Scientist: The target is the glutamate-rich protein GrpB: MLREMLVVPYNDEWPQIYEEEKKVLSKIFGKVILDIQHFGSTSIKGMSAKPTIDIMIVVDDIKQIDTYDDIMKQHGYLVKGENGIKNRRYFVKLSPDNSGNHNYHLHIYQKGNQHISDELIFRDYLRIDSESFKEYEKVKIEASLKFRYSPSEYVDAKYECIMRIMDKAKRYFVN

The starting binder is a nanobody: DVQLQASGGGSVQAGGSLRLSCVASQNISGNYPSGWYRQVPGSQRERVALILYMEIKYAGSVEGRFTISRDNAKNSIYLQMNNLKPEDSAVYYCRAFWRSEYWGQGTQVTVSS

Predicted structure:
């Protein structure tokens, strides 16, 4: 399966696509959900992005999520466990078109995980800071062209830009 | 567009309590960044209390005495201020980030000895 790091122009339908999957996930997880949000680049209006909807769910007890693996598989999700981030449960729903593209990335975090605030301040800062928005979009487009079939190199190419923006975002929201 | 209306300020003797309210002009919901700040004339505005999504943080000078809360059903952000001290006297401003940044107009708190 050859996964393409294709960055496309912002699609005005992405918020609605998120809302539809949110309804599905809310029925699956019910009262365990403390918070559910759209994050990542598709949650930032006007931002060119890979057309993968990033969804965050926050729960009290991350270990309880392991009892949902079978129902998630029934809904077309691949179960990835922590996938490199302690106290996360990660699920991927592939595009049905056999492209190897990912339609959804579901990140479930235990309340108190620092990735919760980090991902959300990054999103929210990019929603209001046009300089950072333009810088990140440019870096993503350049990385997608240079590392089209190399997910790890695509991610690495954005790292320094992400860290600079994260520093600005942390200062903005604390102050 | 959202407007924040701050209220609940007033004069109180040291040791007293006040509850500040910040009401949004339209329905804002979910876990959004919000907080209370205060400013004394001639000084920069300082953060007093912050809700950062699921986390709450306080300035050291108010920890244990002040409590920030949010009631999404009432579109309101609150600051309960107990055991007030003269150095808490300031104009208090609420702040909310919901798709964009919004500030309330401020409410005066005056604590007398």

Where do they meet?

Colleague: Numbering each chain sequentially, without an antibody scheme, the site spans the target's helical residues from Gln114 to Ile128 and Tyr172 to Val174, plus nearby strands and loops. All three binder CDRs and two framework residues make contact. Every structure and binding effect here is computed, not measured. Each mutant is compared with the reference, the best design so far.

Scientist: Is binding diminished with valine in place of Ser34, arginine in place of Ser100 and leucine in place of Glu101?

Colleague: No, it is predicted to be enhanced, and this mutant becomes the reference. In CDR3, Glu101 only grazes target Tyr172, whereas leucine packs against it and adds a backbone hydrogen bond. A nonpolar side chain plausibly suits that ring, though the three substitutions share the credit. Arg100 just brushes Tyr172, and position 34 has no steady contact either way. Binder Arg95 shifts its hydrogen bond from the backbone of target Tyr172 to that of Phe173.

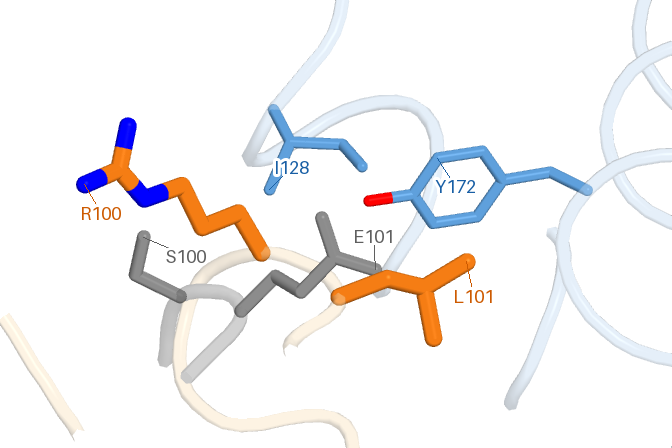
Leucine in place of Glu101 and arginine in place of Ser100 near target Ile128 and Tyr172, with old side chains gray, new ones orange and target residues blue. Each close-up shows one of several predicted models, with close polar atoms joined by dashes; the text counts only contacts that most of the models share.

Scientist: With methionine in place of Leu50, histidine in place of Leu52 and isoleucine in place of Lys57, is binding tightened or loosened?

Colleague: Greatly loosened, by the look of the prediction, which finds no reliable pose. In the reference's CDR2, Leu50 and Lys57 rest on target Val174, and Leu52 on Ser117 and Ile121. Polar histidine may suit that isoleucine poorly.

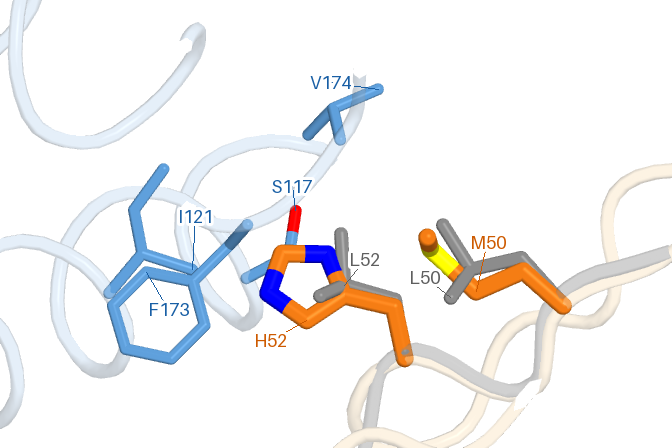
Histidine in place of Leu52 and methionine in place of Leu50, overlaid on the reference pose near target Ser117, Ile121, Phe173 and Val174.

Scientist: What is the expected outcome of phenylalanine in place of Leu52, glutamate in place of Tyr53 and tyrosine in place of Lys57?

Colleague: Likely much impaired relative to the reference, with placement uncertain. Binder Tyr53 lies against target Ser117, Leu120 and Ile121 and hydrogen-bonds to Asp124. Glutamate removes that ring and could repel the aspartate, while the two new rings may crowd the interface.

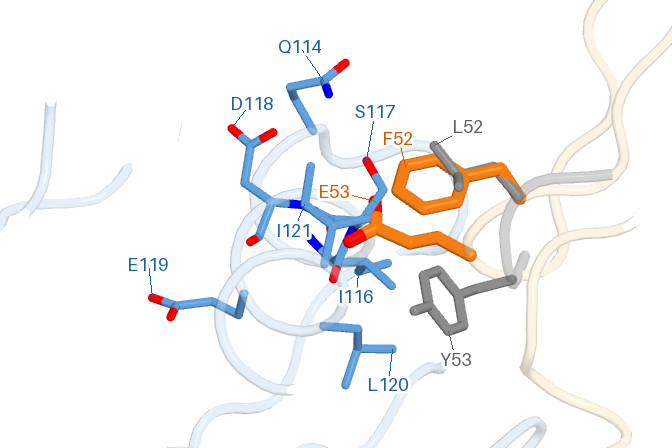
Glutamate in place of Tyr53 and phenylalanine in place of Leu52, overlaid on the reference pose near target Ser117, Leu120 and Ile121.

Scientist: Is binding diminished with glycine in place of Tyr32, proline in place of Leu50 and serine in place of Glu55?

Colleague: No, the prediction is enhanced binding, so these carry forward into a new reference. All three positions actually loosen their contacts. Glycine drops a faint touch on target Asp124 and Arg127, proline only skims Phe173 and Val174, and serine loses glutamate's hydrogen bond to Ser117. The binder may be settling differently: its framework Tyr37 now bonds to the backbone of target Phe173 and Val174 instead of Asn175, and its Asn31 adds packing on target Asp35, although its Arg47 loses a backbone bond to Val174.

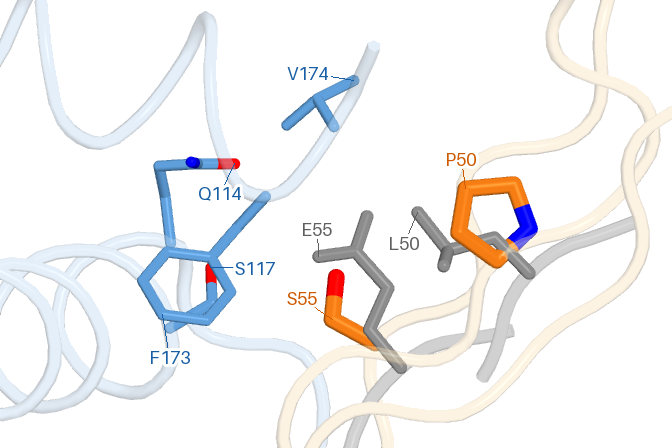
Proline in place of Leu50 and serine in place of Glu55, near target Gln114, Ser117, Phe173 and Val174.

Scientist: Do phenylalanine in place of Leu52, leucine in place of Ser55 and tyrosine in place of Arg95 tighten or loosen binding?

Colleague: They are predicted to loosen it sharply, leaving no dependable pose. Binder Leu52 now packs on target Phe173, whose backbone accepts a hydrogen bond from Arg95. Tyrosine may not reproduce arginine's reach. Ser55 has little contact to lose.

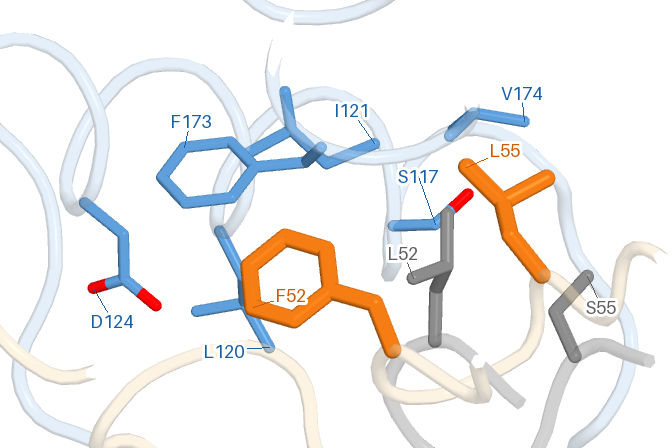
Phenylalanine in place of Leu52 and leucine in place of Ser55, near target Ser117, Ile121 and Phe173.

Scientist: What is expected from aspartate in place of Tyr53, leucine in place of Lys57 and leucine in place of Phe97?

Colleague: Likely far weaker binding, with no settled complex. In this reference, Tyr53 packs on target Leu120 and bonds to Arg123 and Asp124, Lys57 bonds to target Gln114, and Phe97 lies against target Asp124, Ile128 and Phe173. Two rings and a hydrogen-bond donor go at once, so any could matter.

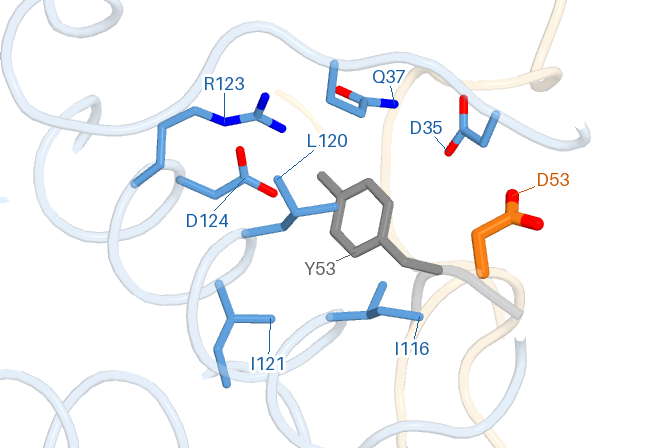
Aspartate in place of Tyr53, overlaid on the reference pose near target Leu120, Arg123 and Asp124.

Scientist: Is binding diminished with methionine in place of Leu52, lysine in place of Arg100 and valine in place of Leu101?

Colleague: Yes, heavily in the prediction, and the pose is unresolved. Arg100 has no steady contact, but the leucines pack on target Phe173 and Tyr172. Their shape may matter, though the contacts hardly explain so large a loss from such mild substitutions.

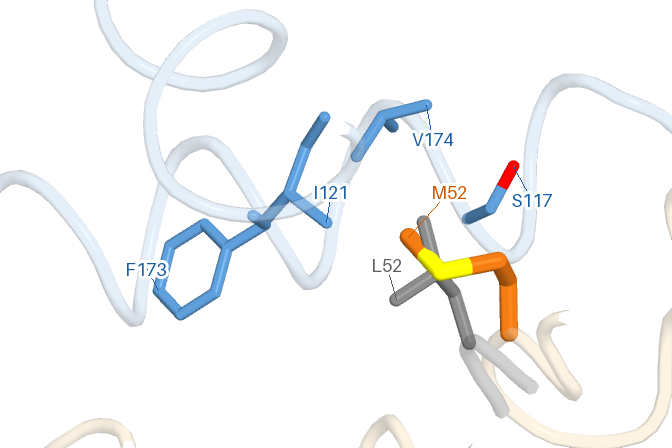
Methionine in place of Leu52, near target Ile121, Phe173 and Val174.

Scientist: With alanine in place of Pro33, glycine in place of Pro50 and proline in place of Phe97, is binding tighter or looser?

Colleague: Much looser, as modelled, with no clear docking. Pro33 in CDR1 and Phe97 in CDR3 both pack on target Phe173. Smaller side chains would cover less of it, and moving prolines around may reshape the loops.

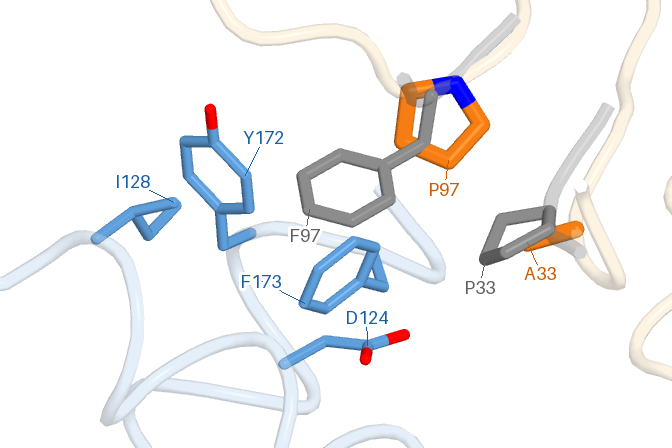
Proline in place of Phe97 and alanine in place of Pro33, overlaid on the reference pose near target Asp124, Ile128 and Phe173.

Scientist: Give the expected outcome of serine in place of Asn31, glutamate in place of Pro33 and histidine in place of Leu52.

Colleague: Likely severely impaired, without a trustworthy pose. Two nonpolar partners of target Phe173 turn polar, and serine may be too short to keep Asn31's hydrogen bond to target Asp35.

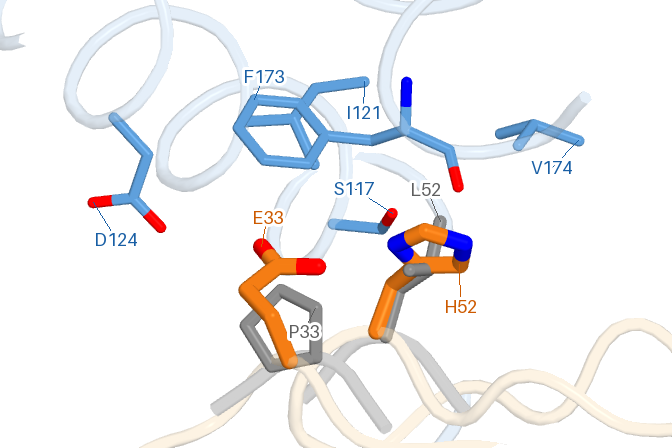
Histidine in place of Leu52 and glutamate in place of Pro33, near target Ile121, Asp124 and Phe173.

Scientist: Does binding diminish with methionine in place of Pro33, tyrosine in place of Leu52 and glutamine in place of Leu101?

Colleague: Yes, a steep drop is predicted, and the binder's position is in doubt. The larger residues may not fit around target Phe173, and glutamine offers Tyr172 a more polar surface than leucine does.

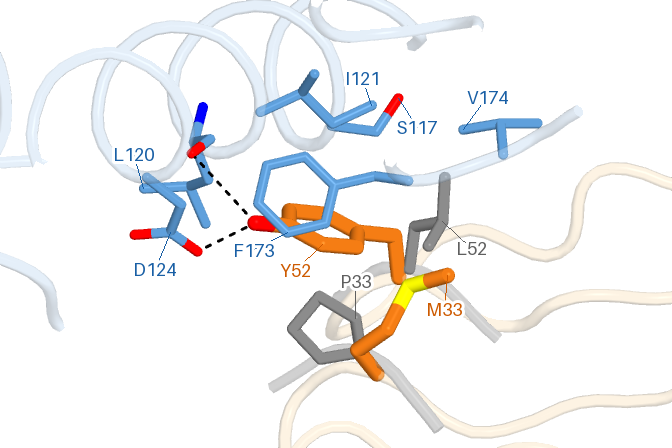
Tyrosine in place of Leu52 and methionine in place of Pro33, near target Ile121, Phe173 and Val174.

Scientist: Is binding tightened or loosened by glycine in place of Arg95, asparagine in place of Phe97 and alanine in place of Leu101?

Colleague: Loosened a great deal, it appears, with no convincing modelled complex. All three CDR3 side chains shrink, presumably giving up the bond to target Phe173 and much of the packing on Ile128, Tyr172 and Phe173.

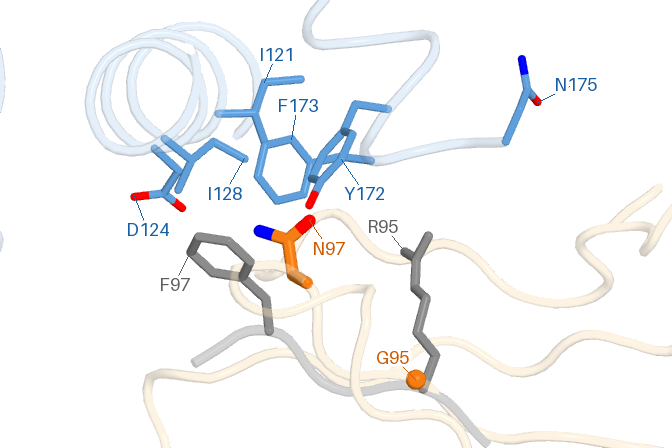
Asparagine in place of Phe97 and glycine in place of Arg95, overlaid on the reference pose near target Ile128, Tyr172 and Phe173.

Scientist: What is expected of threonine in place of Pro50, aspartate in place of Tyr53 and tyrosine in place of Arg100?

Colleague: Likely far below the reference, with no firm placement. Positions 50 and 100 contribute little direct contact, so suspicion falls on losing Tyr53's ring and bringing an acid near target Asp124. Losing proline's rigidity could also contribute.

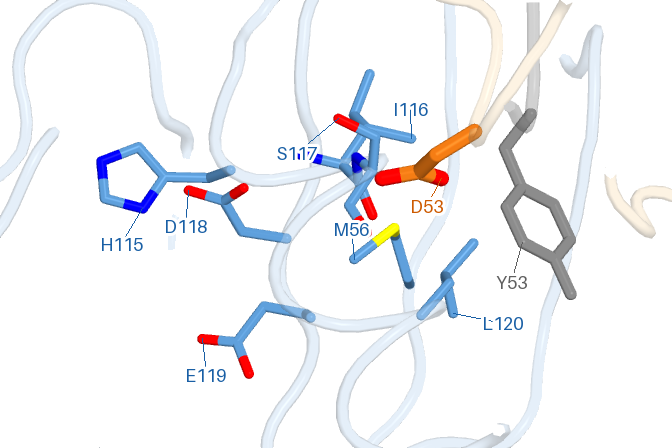
Aspartate in place of Tyr53, overlaid on the reference pose near target Ile116, Ser117 and Leu120.

Scientist: Is binding diminished with phenylalanine in place of Asn31, alanine in place of Pro50 and aspartate in place of Phe97?

Colleague: Yes, markedly, according to a prediction that settles on no pose. Phenylalanine's side chain cannot hydrogen-bond to target Asp35, and aspartate would put negative charge beside target Asp124 where a ring sits in the reference.

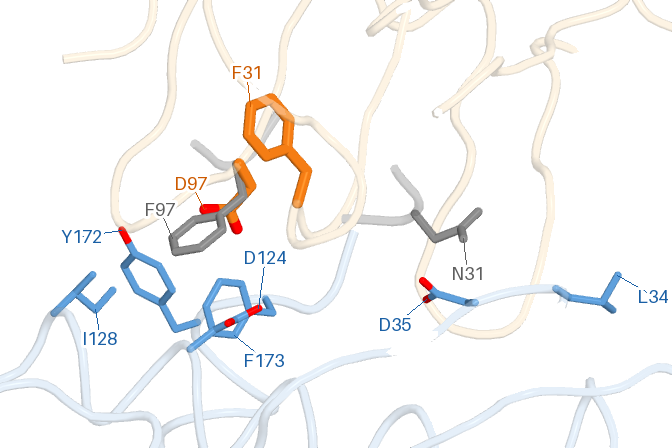
Aspartate in place of Phe97 and phenylalanine in place of Asn31, near target Asp35, Asp124 and Phe173.

Scientist: With glutamate in place of Arg95, serine in place of Phe97 and tyrosine in place of Arg99, does binding tighten or loosen?

Colleague: It looks far looser in the model, with the arrangement uncertain. Glutamate cannot donate arginine's hydrogen bond to the target backbone, and serine is probably too small to span Ile128 and Phe173. Binder Arg99 merely grazes target Ile128.

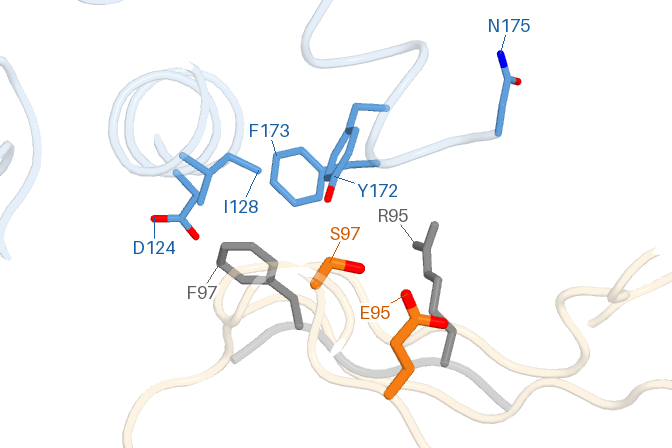
Serine in place of Phe97 and glutamate in place of Arg95, near target Ile128, Tyr172 and Phe173.

Scientist: State the expected outcome of serine in place of Leu52, tyrosine in place of Phe97 and glutamate in place of Arg99.

Colleague: Likely greatly impaired, with no credible pose. Serine would shed leucine's packing on target Phe173. Tyrosine keeps the ring, but its hydroxyl may lack room, and glutamate adds negative charge to a loop facing target Asp124.

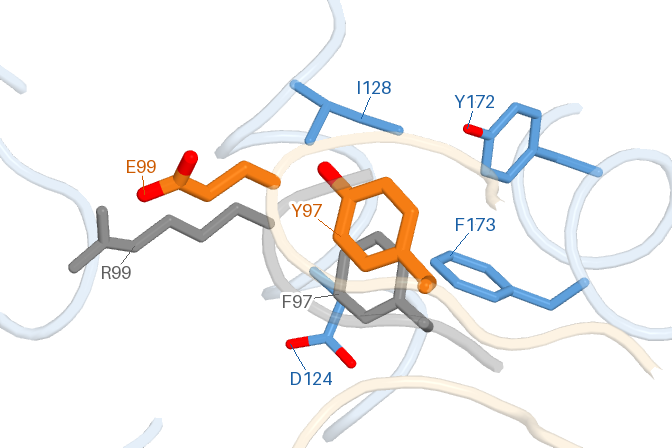
Tyrosine in place of Phe97 and glutamate in place of Arg99, overlaid on the reference pose near target Asp124, Ile128 and Phe173.

Scientist: Do phenylalanine in place of Asn31, leucine in place of Arg95 and alanine in place of Leu101 diminish binding?

Colleague: Yes, the computed loss is large and the docking unclear. The new side chains cannot keep the hydrogen bonds to target Asp35 and Phe173, and alanine offers Tyr172 little surface.

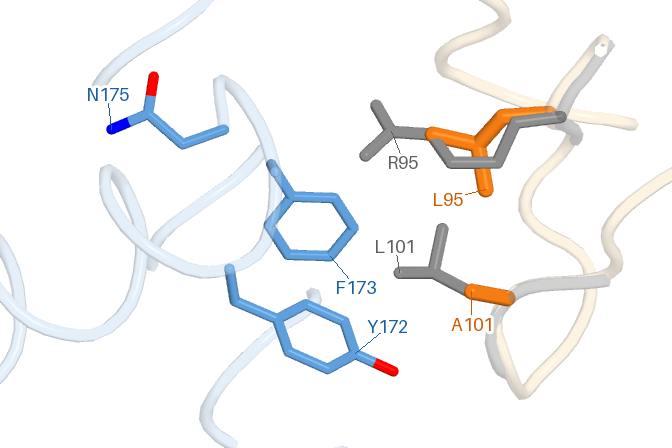
Leucine in place of Arg95 and alanine in place of Leu101, overlaid on the reference pose near target Tyr172, Phe173 and Asn175.

Scientist: With phenylalanine in place of Asn31, arginine in place of Ser55 and isoleucine in place of Leu101, is binding tightened or loosened?

Colleague: Loosened, by the look of the prediction. Isoleucine still packs on target Tyr172, and arginine gains packing on Gln114 and Ser117 plus a hydrogen bond to Ser117. But position 31 loses target Asp35, binder Lys57 loses its bond to target Gln114, and binder Met54 leaves target Val58. Those losses seem to outweigh the gains.

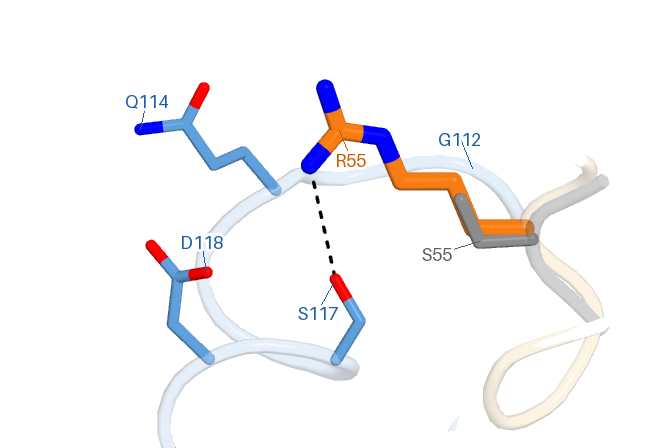
Arginine in place of Ser55, near target Gln114, Ser117 and Asp118.

Scientist: Which design is best overall?

Colleague: The reference carrying Gly32, Val34, Pro50, Ser55, Arg100 and Leu101. It is predicted to bind far better than the start, with moderate confidence in its interface: DVQLQASGGGSVQAGGSLRLSCVASQNISGNGPVGWYRQVPGSQRERVAPILYMSIKYAGSVEGRFTISRDNAKNSIYLQMNNLKPEDSAVYYCRAFWRRLYWGQGTQVTVSS

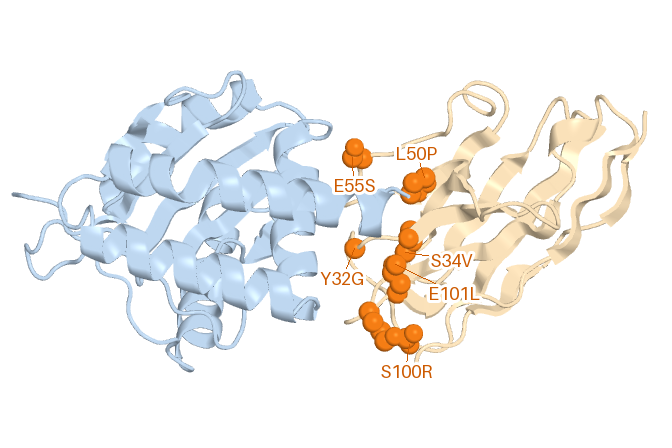
The whole final complex, target pale blue and binder pale orange, with side chains that differ from the start as orange spheres.

Scientist: What does this target want from a binder?

Colleague: The predictions favor nonpolar packing around its Tyr172 and Phe173, supplied by binder Pro33, Leu52, Phe97 and Leu101, with Tyr37 and Arg95 donating hydrogen bonds to the adjacent target backbone. They also favor binder Tyr53, which combines packing on target Leu120 with bonds to Arg123 and Asp124. Binder Asn31 and Lys57 provide polar partners for target Asp35 and Gln114, while Met54 packs on target Leu34, Val58 and Lys111.

Since substitutions always come in threes, no single residue is proven essential. Still, the predictions argue against acids at binder positions 53 and 97, losing the donors at 31 and 95, and resizing Leu52 or Phe97, even conservatively.